Editing an antibody Fv against bacteriophage protein gp37

The target is bacteriophage protein gp37 from Eubacteriales, possibly a single domain of it: MLESINIRPYLAQYHDCIEEVTCGGESGEEARICDYAWILNTMMQCVEYNVSFHFKQTGAKFKRGNRIYQIDRKDQLTQAMKAGIDFRAVEK

The starting Fv, with VH and VL each numbered sequentially: VH: QVQLQESGPGLVKPSQTLSLSCTVSGGSISDSEGFWSWIRQYPGKGLEWIGYIVLRGFPIYNPSLKSRITISQHTSENQFSLKLNSVTVADTAVYYCARNGDGGIFDRALAIWGQGTMVTVSS VL: QSVLTQPPSASGSPGQSVTISCTGTSSDDDDYDPVSWYQHHPGKAPKLIISEDNKRPSGVPDRFSGSKSGNTASLTVSGLQAEDEAEYYCSSDGPNLLTVFGGGTKLTVL

Folding the sequences together gives this model.
């Protein structure tokens, strides 16, 4: 099970070197649950440091609120794209 | 079922600050997946997105209004607020608060709306 | 900053179908923007009728349908009824975390 990740120390030190942070869930039958709140938290940290953020895929098991979704492999990329939470860093 | 209600003054003088609150019931403003939004409609014109606040009070604003907007989360009152500085007649509008629904996994579409509150900016 | 262009008006007779276009949406990599449609009767709150390009929320009649091809989204209202007379707005949800509304289309039922 994924937990919220604090990447601020790495963004604070390395944001000029980092082109993009990519997040996603695990595919396959043994996939751990990916929580939408954790994806959103990572997105916000990237916006804070003006680093591009890409939500690549949901993974096979995806949690939103109290619901856990099982997402077929063919849909994991397109569903993440439809979330509309990608961020492209603004040129300085 | 989340419900939203706008409150605030109906009349504001030019150059003053417009302040509105949105009271959340049937749910929590602390919902980490909520996009808590403000939208307005000038009479005879279309809808204009003002901004939203997400996860721990992180705001995203319409670039055309960004310099005058503050959206804040007030967890103890289960509310979120809009402040719009230096208003003019052009800010006369119906103001709505809204939130995304849970119709899909990633639904950012605004399924939940308050009833709206008319704000007139006039001398 | 995205601009969504809708025709300012549309009309049809009861029982006919009307399609309202919304141009300027994105489906490119890193720029995919899901589209929503709202129905707005004056004096009421806007009502979500389509989300994620083509999904109908519970309670929305199946005569409302959405589609997206290239940079154009479309709302089709079939079997027009008098109550469908309203303003219709498309919205792009997600252009770099922003939300953008189209200019709106006033649908008249003749």
């Amino acid at each position: 099970m994924l937990e919220s990740i604090n990447i601020r120390p790495y963004l604070a030190q390395y944001h000029d070197c980092i082109e993009e942070v990519t997040c996603g869930g695990e595919s396959g039958e043994e996939a751990r649950i990916c929580d939408y709140a954790w994806i959103l938290n990572t997105m916000m940290q990237c916006v804070e440091y003006n680093v591009s953020f890409h939500f690549k895929q949901t993974g096979a098991k995806f949690k939103r609120g109290n619901r856990i979704y099982q997402i077929d492999r063919k849909d994991q990329l397109t569903q993440a794209m439809k979330a509309g939470i990608d961020f492209r860093a603004v040129e300085k | 079922q989340v419900q939203l209600q706008e409150s605030g003054p109906g009349l504001v003088k030019p150059s003053q600050t417009l302040s509105l609150s949105c009271t959340v019931s049937g749910g929590s403003i602390s919902d980490s997946e909520g996009f808590w939004s403000w939208i307005r409609q000038y009479p005879g014109k279309g809808l204009e997105w003002i901004g939203y606040i997400v996860l721990r009070g992180f705001p995203i604003y319409n670039p055309s209004l960004k310099s005058r907007i503050t959206i804040s989360q007030h967890t103890s009152e289960n509310q979120f607020s809009l402040k719009l500085n230096s208003v003019t007649v052009a800010d006369t509008a119906v103001y709505y608060c809204a939130r995304n629904g849970d119709g899909g996994i990633f639904d950012r579409a605004l399924a939940i709306w308050g009833q709206g509150t008319m704000v007139t900016v006039s001398s | 900053q995205s601009v969504l262009t809708q025709p300012p008006s549309a009309s049809g007779s009861p029982g006919q179908s009307v399609t309202i276009s919304c141009t300027g949406t994105s489906s490119d990599d890193d720029d995919y923007d899901p589209v929503s449609w709202y129905q707005h009767h004056p004096g009421k709150a806007p009502k979500l009728i389509i989300s994620e390009d083509n999904k109908r929320p519970s309670g929305v009649p199946d005569r409302f349908s959405g589609s997206k091809s290239g940079n154009t989204a479309s709302l089709t209202v079939s079997g027009l009824q008098a109550e469908d007379e309203a303003e219709y707005y498309c919205s792009s949800d997600g252009p770099n975390l922003l939300t953008v509304f189209g200019g709106g289309t006033k649908l008249t039922v003749l």

Every structure and outcome here was computed, so a prediction decided each verdict and nothing was measured in an assay.

1. VL Gly94Lys, in CDR-L3, made no real difference to the prediction. The glycine had only grazed target Gly84, and the lysine found no lasting partner. A long, charged side chain was probably tolerated because it could stay in solvent. The starting design remained the running best.

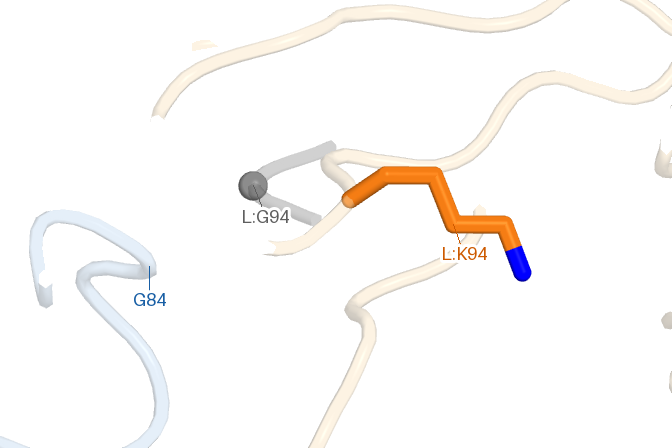
VL Gly94Lys near target Gly84, with the old side chain in gray, the new one in orange and target residues in blue. Each close-up shows one of several predicted models, with close polar atoms joined by dashes; the text counts only contacts that most of the models share.

2. VL Asn96Asp, also in CDR-L3, came out behind in the prediction and was dropped. The asparagine had rested against target Phe87 and hydrogen-bonded to the backbone of Arg88. The edited design could not be placed reliably on the target. Aspartate has nearly the same shape but is charged and cannot donate a side-chain hydrogen bond, which suggests that this spot prefers a neutral amide.

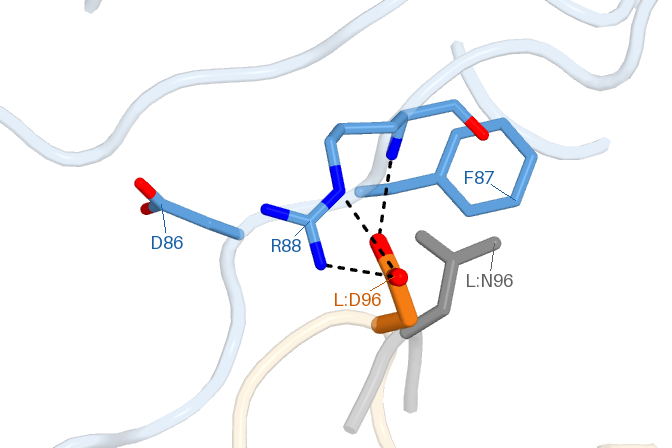
VL Asn96Asp with target Asp86, Phe87 and Arg88.

3. For VH Asn100Tyr, in CDR-H3, the predicted effect was negative, so the asparagine stayed. It had made only glancing contact with target Arg64, and the tyrosine version had no dependable binding geometry. So faint a contact does not explain the loss. Perhaps the ring disturbed the loop, where nearby VH Gly101 made a backbone hydrogen bond to that arginine.

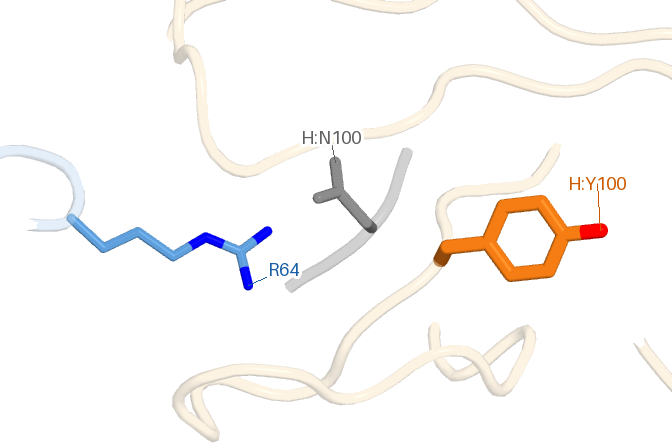
VH Asn100Tyr beside target Arg64.

4. VH Glu33Lys, in CDR-H1, gave a predicted loss and was not kept. The glutamate had packed against target Tyr36 and Arg64 and hydrogen-bonded to the Gly65 backbone, while lying near the like charge of Asp35. Lysine might have complemented Asp35, but the modelled complex became uncertain. A long, positive side chain may be hard to accommodate beside target Arg64.

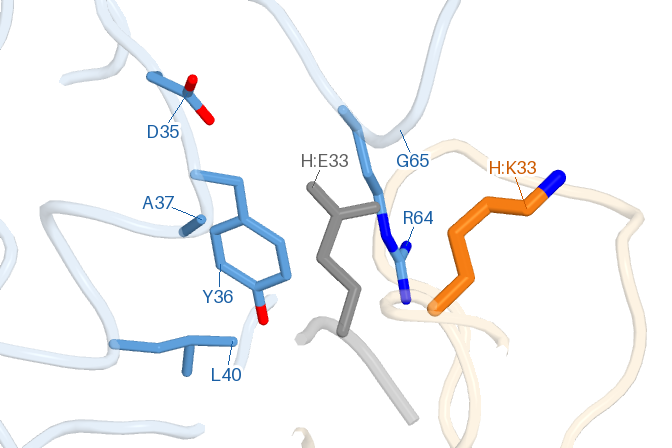
VH Glu33Lys among target Asp35, Tyr36, Arg64 and Gly65.

5. With VH Ile105Leu, in CDR-H3, the prediction stayed about level. Isoleucine had lain against target Phe62, Tyr69 and Ile71. Leucine kept the two aromatic partners, traded Ile71 for Arg64 and preserved the backbone hydrogen bond to Arg64. This largely hydrophobic patch seemed to accept either branching pattern, and the running best kept isoleucine.

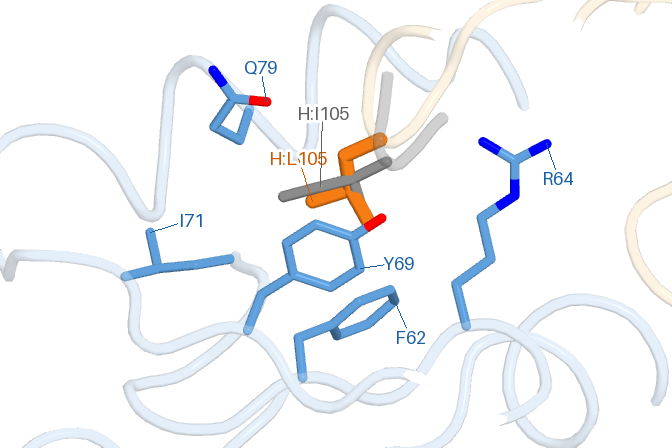
VH Ile105Leu with target Phe62, Arg64, Tyr69 and Ile71.

6. VL Leu97Tyr, in CDR-L3, produced a large predicted loss and was discarded. Leucine had nestled against target Met43 and Ile85, a nonpolar surface well suited to an aliphatic side chain. With tyrosine, no trustworthy arrangement of the complex emerged. The rigid ring and its hydroxyl were plausibly a poor fit for the space that leucine had filled.

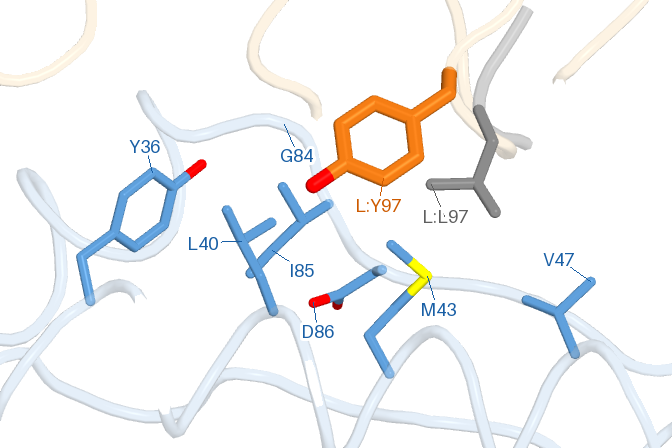
VL Leu97Tyr near target Met43 and Ile85.

7. VH Glu33Gly, in CDR-H1, came out roughly even in the prediction and was not adopted. The glutamate's packing on target Tyr36 and Arg64 and its bond to Gly65 disappeared, as did the like-charge pairing with Asp35. Glycine made a backbone hydrogen bond to target Arg64, and VH Ser32 settled against target Ala37. These changes may have cancelled out. At this stage, having no side chain here was better tolerated than having lysine.

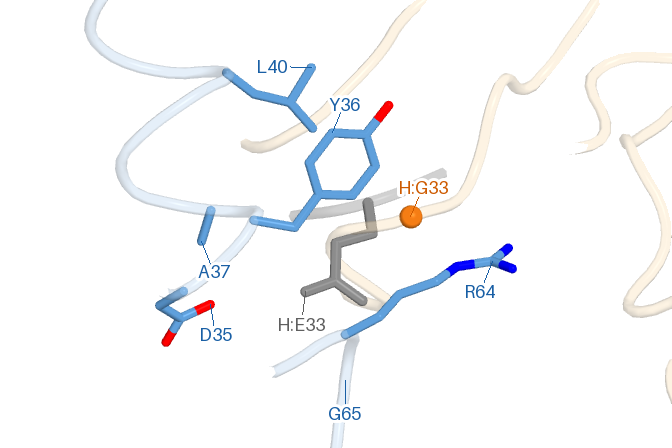
VH Glu33Gly with target Asp35, Tyr36, Ala37, Arg64 and Gly65.

8. The predicted effect of VH Asp107Tyr, in CDR-H3, was negative, and the edit was set aside. The aspartate had just brushed target Arg64, and the tyrosine design's position on the target was uncertain. The contacts leave the cause open, though the acid may have supported the loop's shape or offset nearby positive charge.

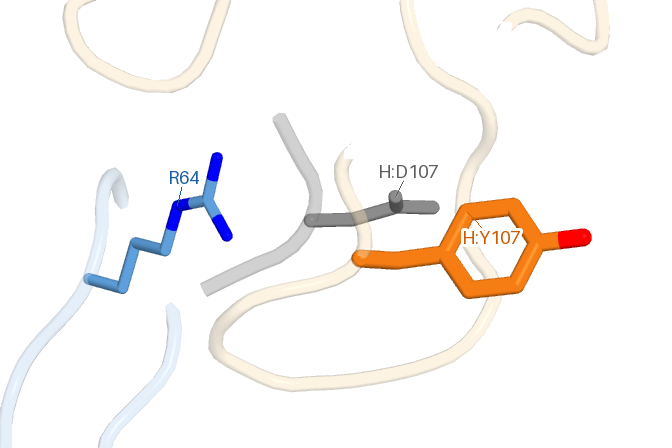
VH Asp107Tyr beside target Arg64.

9. VL Leu97Ala, in CDR-L3, fell far behind in the prediction, so leucine stayed. Alanine offers only a methyl group where leucine had reached target Met43 and Ile85, and the design had no reliable docking arrangement. With both a larger and a smaller residue faring so badly, the likely requirement is a hydrophobic side chain of about leucine's size.

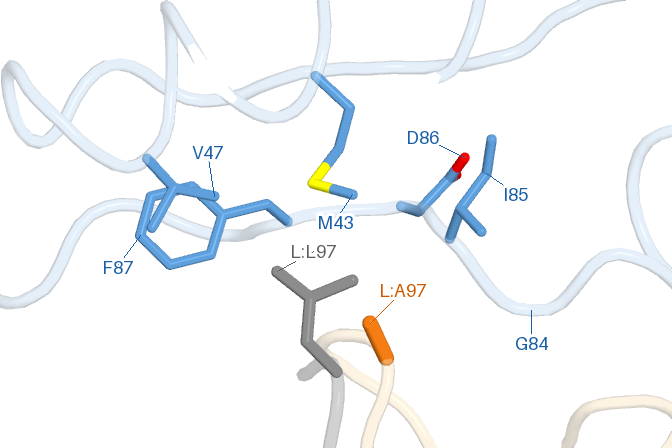
VL Leu97Ala near target Met43 and Ile85.

10. VH Asp102Phe, in CDR-H3, gave a predicted gain and became the running best. The aspartate had been at the very edge of contact with target Arg67, and phenylalanine had no consistent target partner. The differences lay elsewhere: VL Pro34 came to pack against target Lys82, while VH Leu55 left target Leu40, Asn41 and Met44. Direct contacts do not account for the gain. Replacing the charge with a ring may have altered the loop and the way the Fv sat on the target.

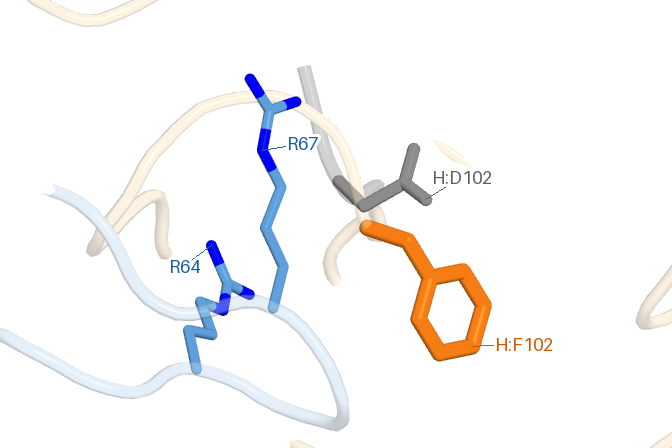
VH Asp102Phe with target Arg64 and Arg67.

11. VH Phe106Thr, in CDR-H3, came out ahead in the prediction and was carried forward alongside VH Phe102. The ring at 106 had contacted target Tyr36, Phe55, Thr58, Phe62, Gln79 and Ala83. Threonine gave up Phe55 and Thr58 but still packed against Tyr36, Phe62 and Ala83. It added hydrogen bonds to both the side chain and backbone of Gln79, and its own backbone bonded to Tyr36. VH Ile105 also gained contact with target Gln79. The pocket looked made for an aromatic residue, yet a small side chain that satisfied its polar groups apparently suited it better.

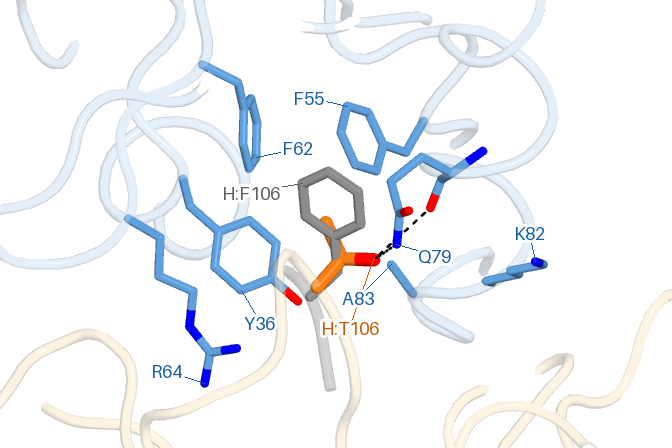
VH Phe106Thr among target Tyr36, Phe55, Phe62, Gln79 and Ala83.

12. VL Tyr32Phe, in CDR-L1, left the prediction essentially unchanged, and tyrosine was retained. In the running best it lay against target Met81 and Lys82, whereas phenylalanine touched only Met81. The hydroxyl and the Lys82 contact therefore seemed to add little, and either ring could cover the methionine.

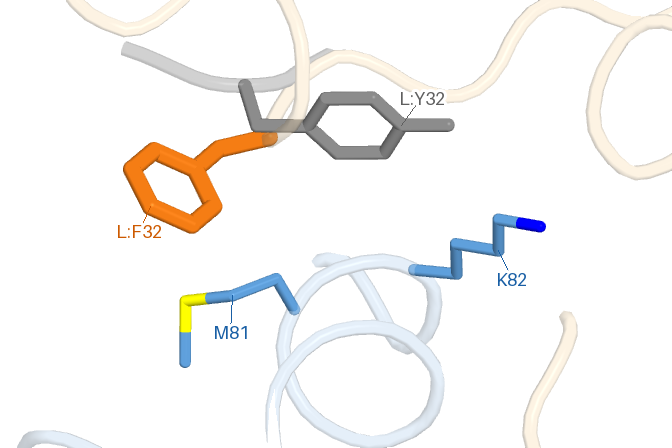
VL Tyr32Phe against target Met81 and Lys82.

13. For VH Phe58Met, in CDR-H2, the predicted effect was neutral, and the running best stood. Phenylalanine had been leaning on target Val47, and the flexible methionine lay against Glu48 instead. Elsewhere, VL Asp30 gained a backbone hydrogen bond to target Arg88. The ring appeared dispensable along this helix, though these new contacts brought no net benefit.

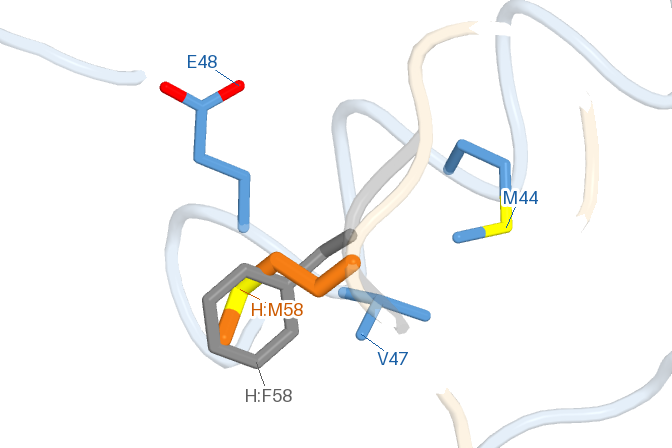
VH Phe58Met with target Met44, Val47 and Glu48.

14. VL Asp31Gln, in CDR-L1, brought neither a predicted gain nor a loss and was not kept. Aspartate had only skimmed target Arg88, and glutamine made no persistent contact. The opposite charges might have looked like a useful pair, but such a loose encounter probably contributed little.

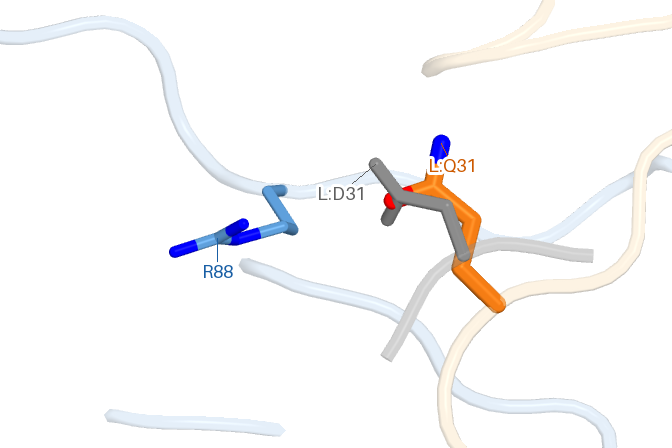
VL Asp31Gln near target Arg88.

15. VL Asp93Gln, in CDR-L3, finished about level with the running best in the prediction, so aspartate stayed. Both residues sat at the fringe of target Gly84, suggesting that charge mattered little here. The backbone hydrogen bond from VL Asp30 to target Arg88 appeared again, once more without an overall gain.

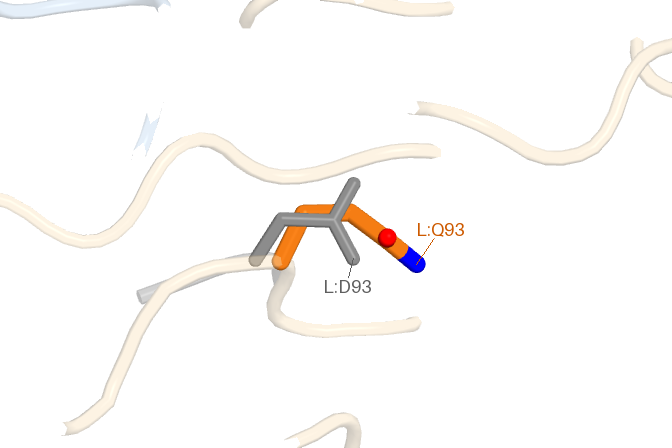
VL Asp93Gln, with no target residue near enough to be drawn.

16. The predicted effect of VH Phe58Leu, in CDR-H2, was positive, and this design became the running best. Contact shifted from target Val47 to Glu48, and VH Glu33 lost a contact it had by then with target Leu40. Methionine had made the same shift without a gain, so reaching Glu48 cannot be the whole explanation. Leucine's compact, branched shape may fit against the helix better than either a ring or a flexible chain.

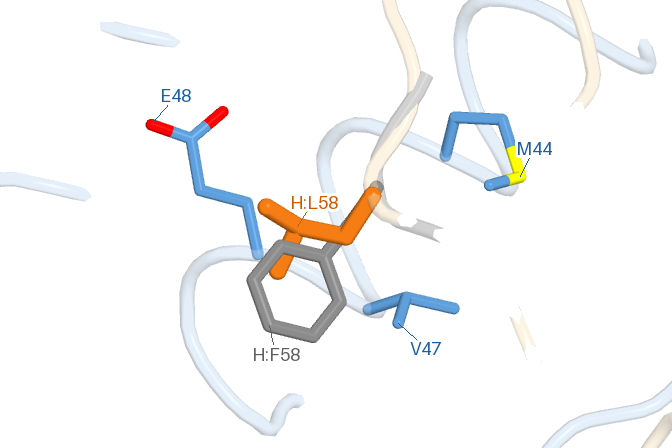
VH Phe58Leu with target Met44, Val47 and Glu48.

17. VH Glu33Met, in CDR-H1, came out far behind in the prediction and was rejected. By now the glutamate formed a salt bridge with target Arg64, besides bonding to the Gly65 backbone and packing on Tyr36, Ala37 and Arg64, still close to Asp35. Methionine kept that packing and added Leu40, but lost the salt bridge and the hydrogen bond. Glycine had been tolerated in the starting design, before that bridge appeared, while lysine had not. One reading is that a long side chain here needs an acidic tip to pair with target Arg64.

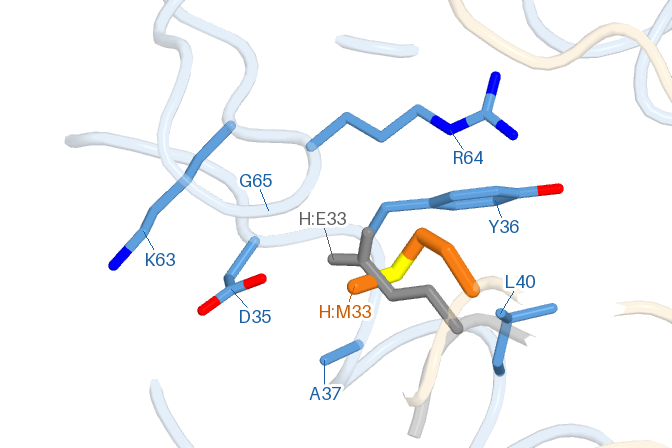
VH Glu33Met among target Tyr36, Ala37, Leu40, Arg64 and Gly65.

The overall best was design 16, combining VH Asp102Phe, Phe106Thr and Phe58Leu. It showed a large predicted gain over the start, and its interface was modelled with confidence.

Its sequence: VH: QVQLQESGPGLVKPSQTLSLSCTVSGGSISDSEGFWSWIRQYPGKGLEWIGYIVLRGLPIYNPSLKSRITISQHTSENQFSLKLNSVTVADTAVYYCARNGFGGITDRALAIWGQGTMVTVSS VL: QSVLTQPPSASGSPGQSVTISCTGTSSDDDDYDPVSWYQHHPGKAPKLIISEDNKRPSGVPDRFSGSKSGNTASLTVSGLQAEDEAEYYCSSDGPNLLTVFGGGTKLTVL

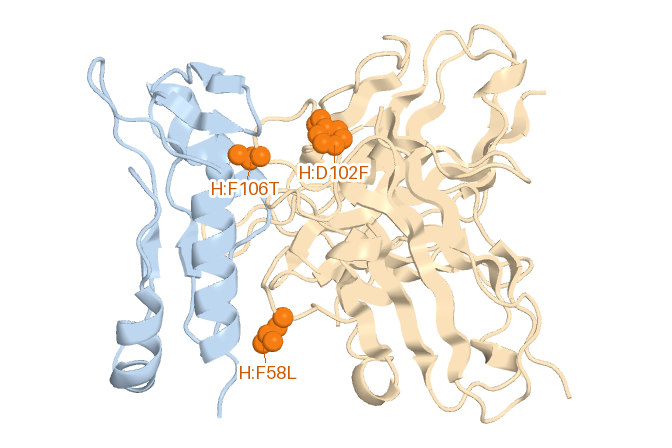
The whole final complex, with the target in pale blue, the binder in pale orange and the side chains that differ from the start as orange spheres.

For this target, the predictions favor a CDR-H3 whose backbone hydrogen-bonds to target Arg64 through VH Gly101, Gly104 and Ile105, with VH Glu33 supplying a salt bridge to the same arginine. VH 105 suits isoleucine or leucine against target Phe62 and Tyr69, and VH 106 suits a small, hydrogen-bonding threonine facing target Gln79. Leucine is preferred at VH 58 beside target Glu48, and phenylalanine at VH 102, probably for an indirect reason.

On VL, the predictions favor Leu97 against target Met43, Ile85 and Phe87, a neutral Asn96 bonding to the target Arg88 backbone, and either tyrosine or phenylalanine at 32 over target Met81. The peripheral VL positions 31, 93 and 94 tolerated the edits tried but gained nothing from them.

The predictions argue against a much larger or smaller residue at VL 97, aspartate at VL 96, and lysine or methionine at VH 33. They also disfavor tyrosine at VH 100 or 107, even though the original residues there had hardly any contact with the target.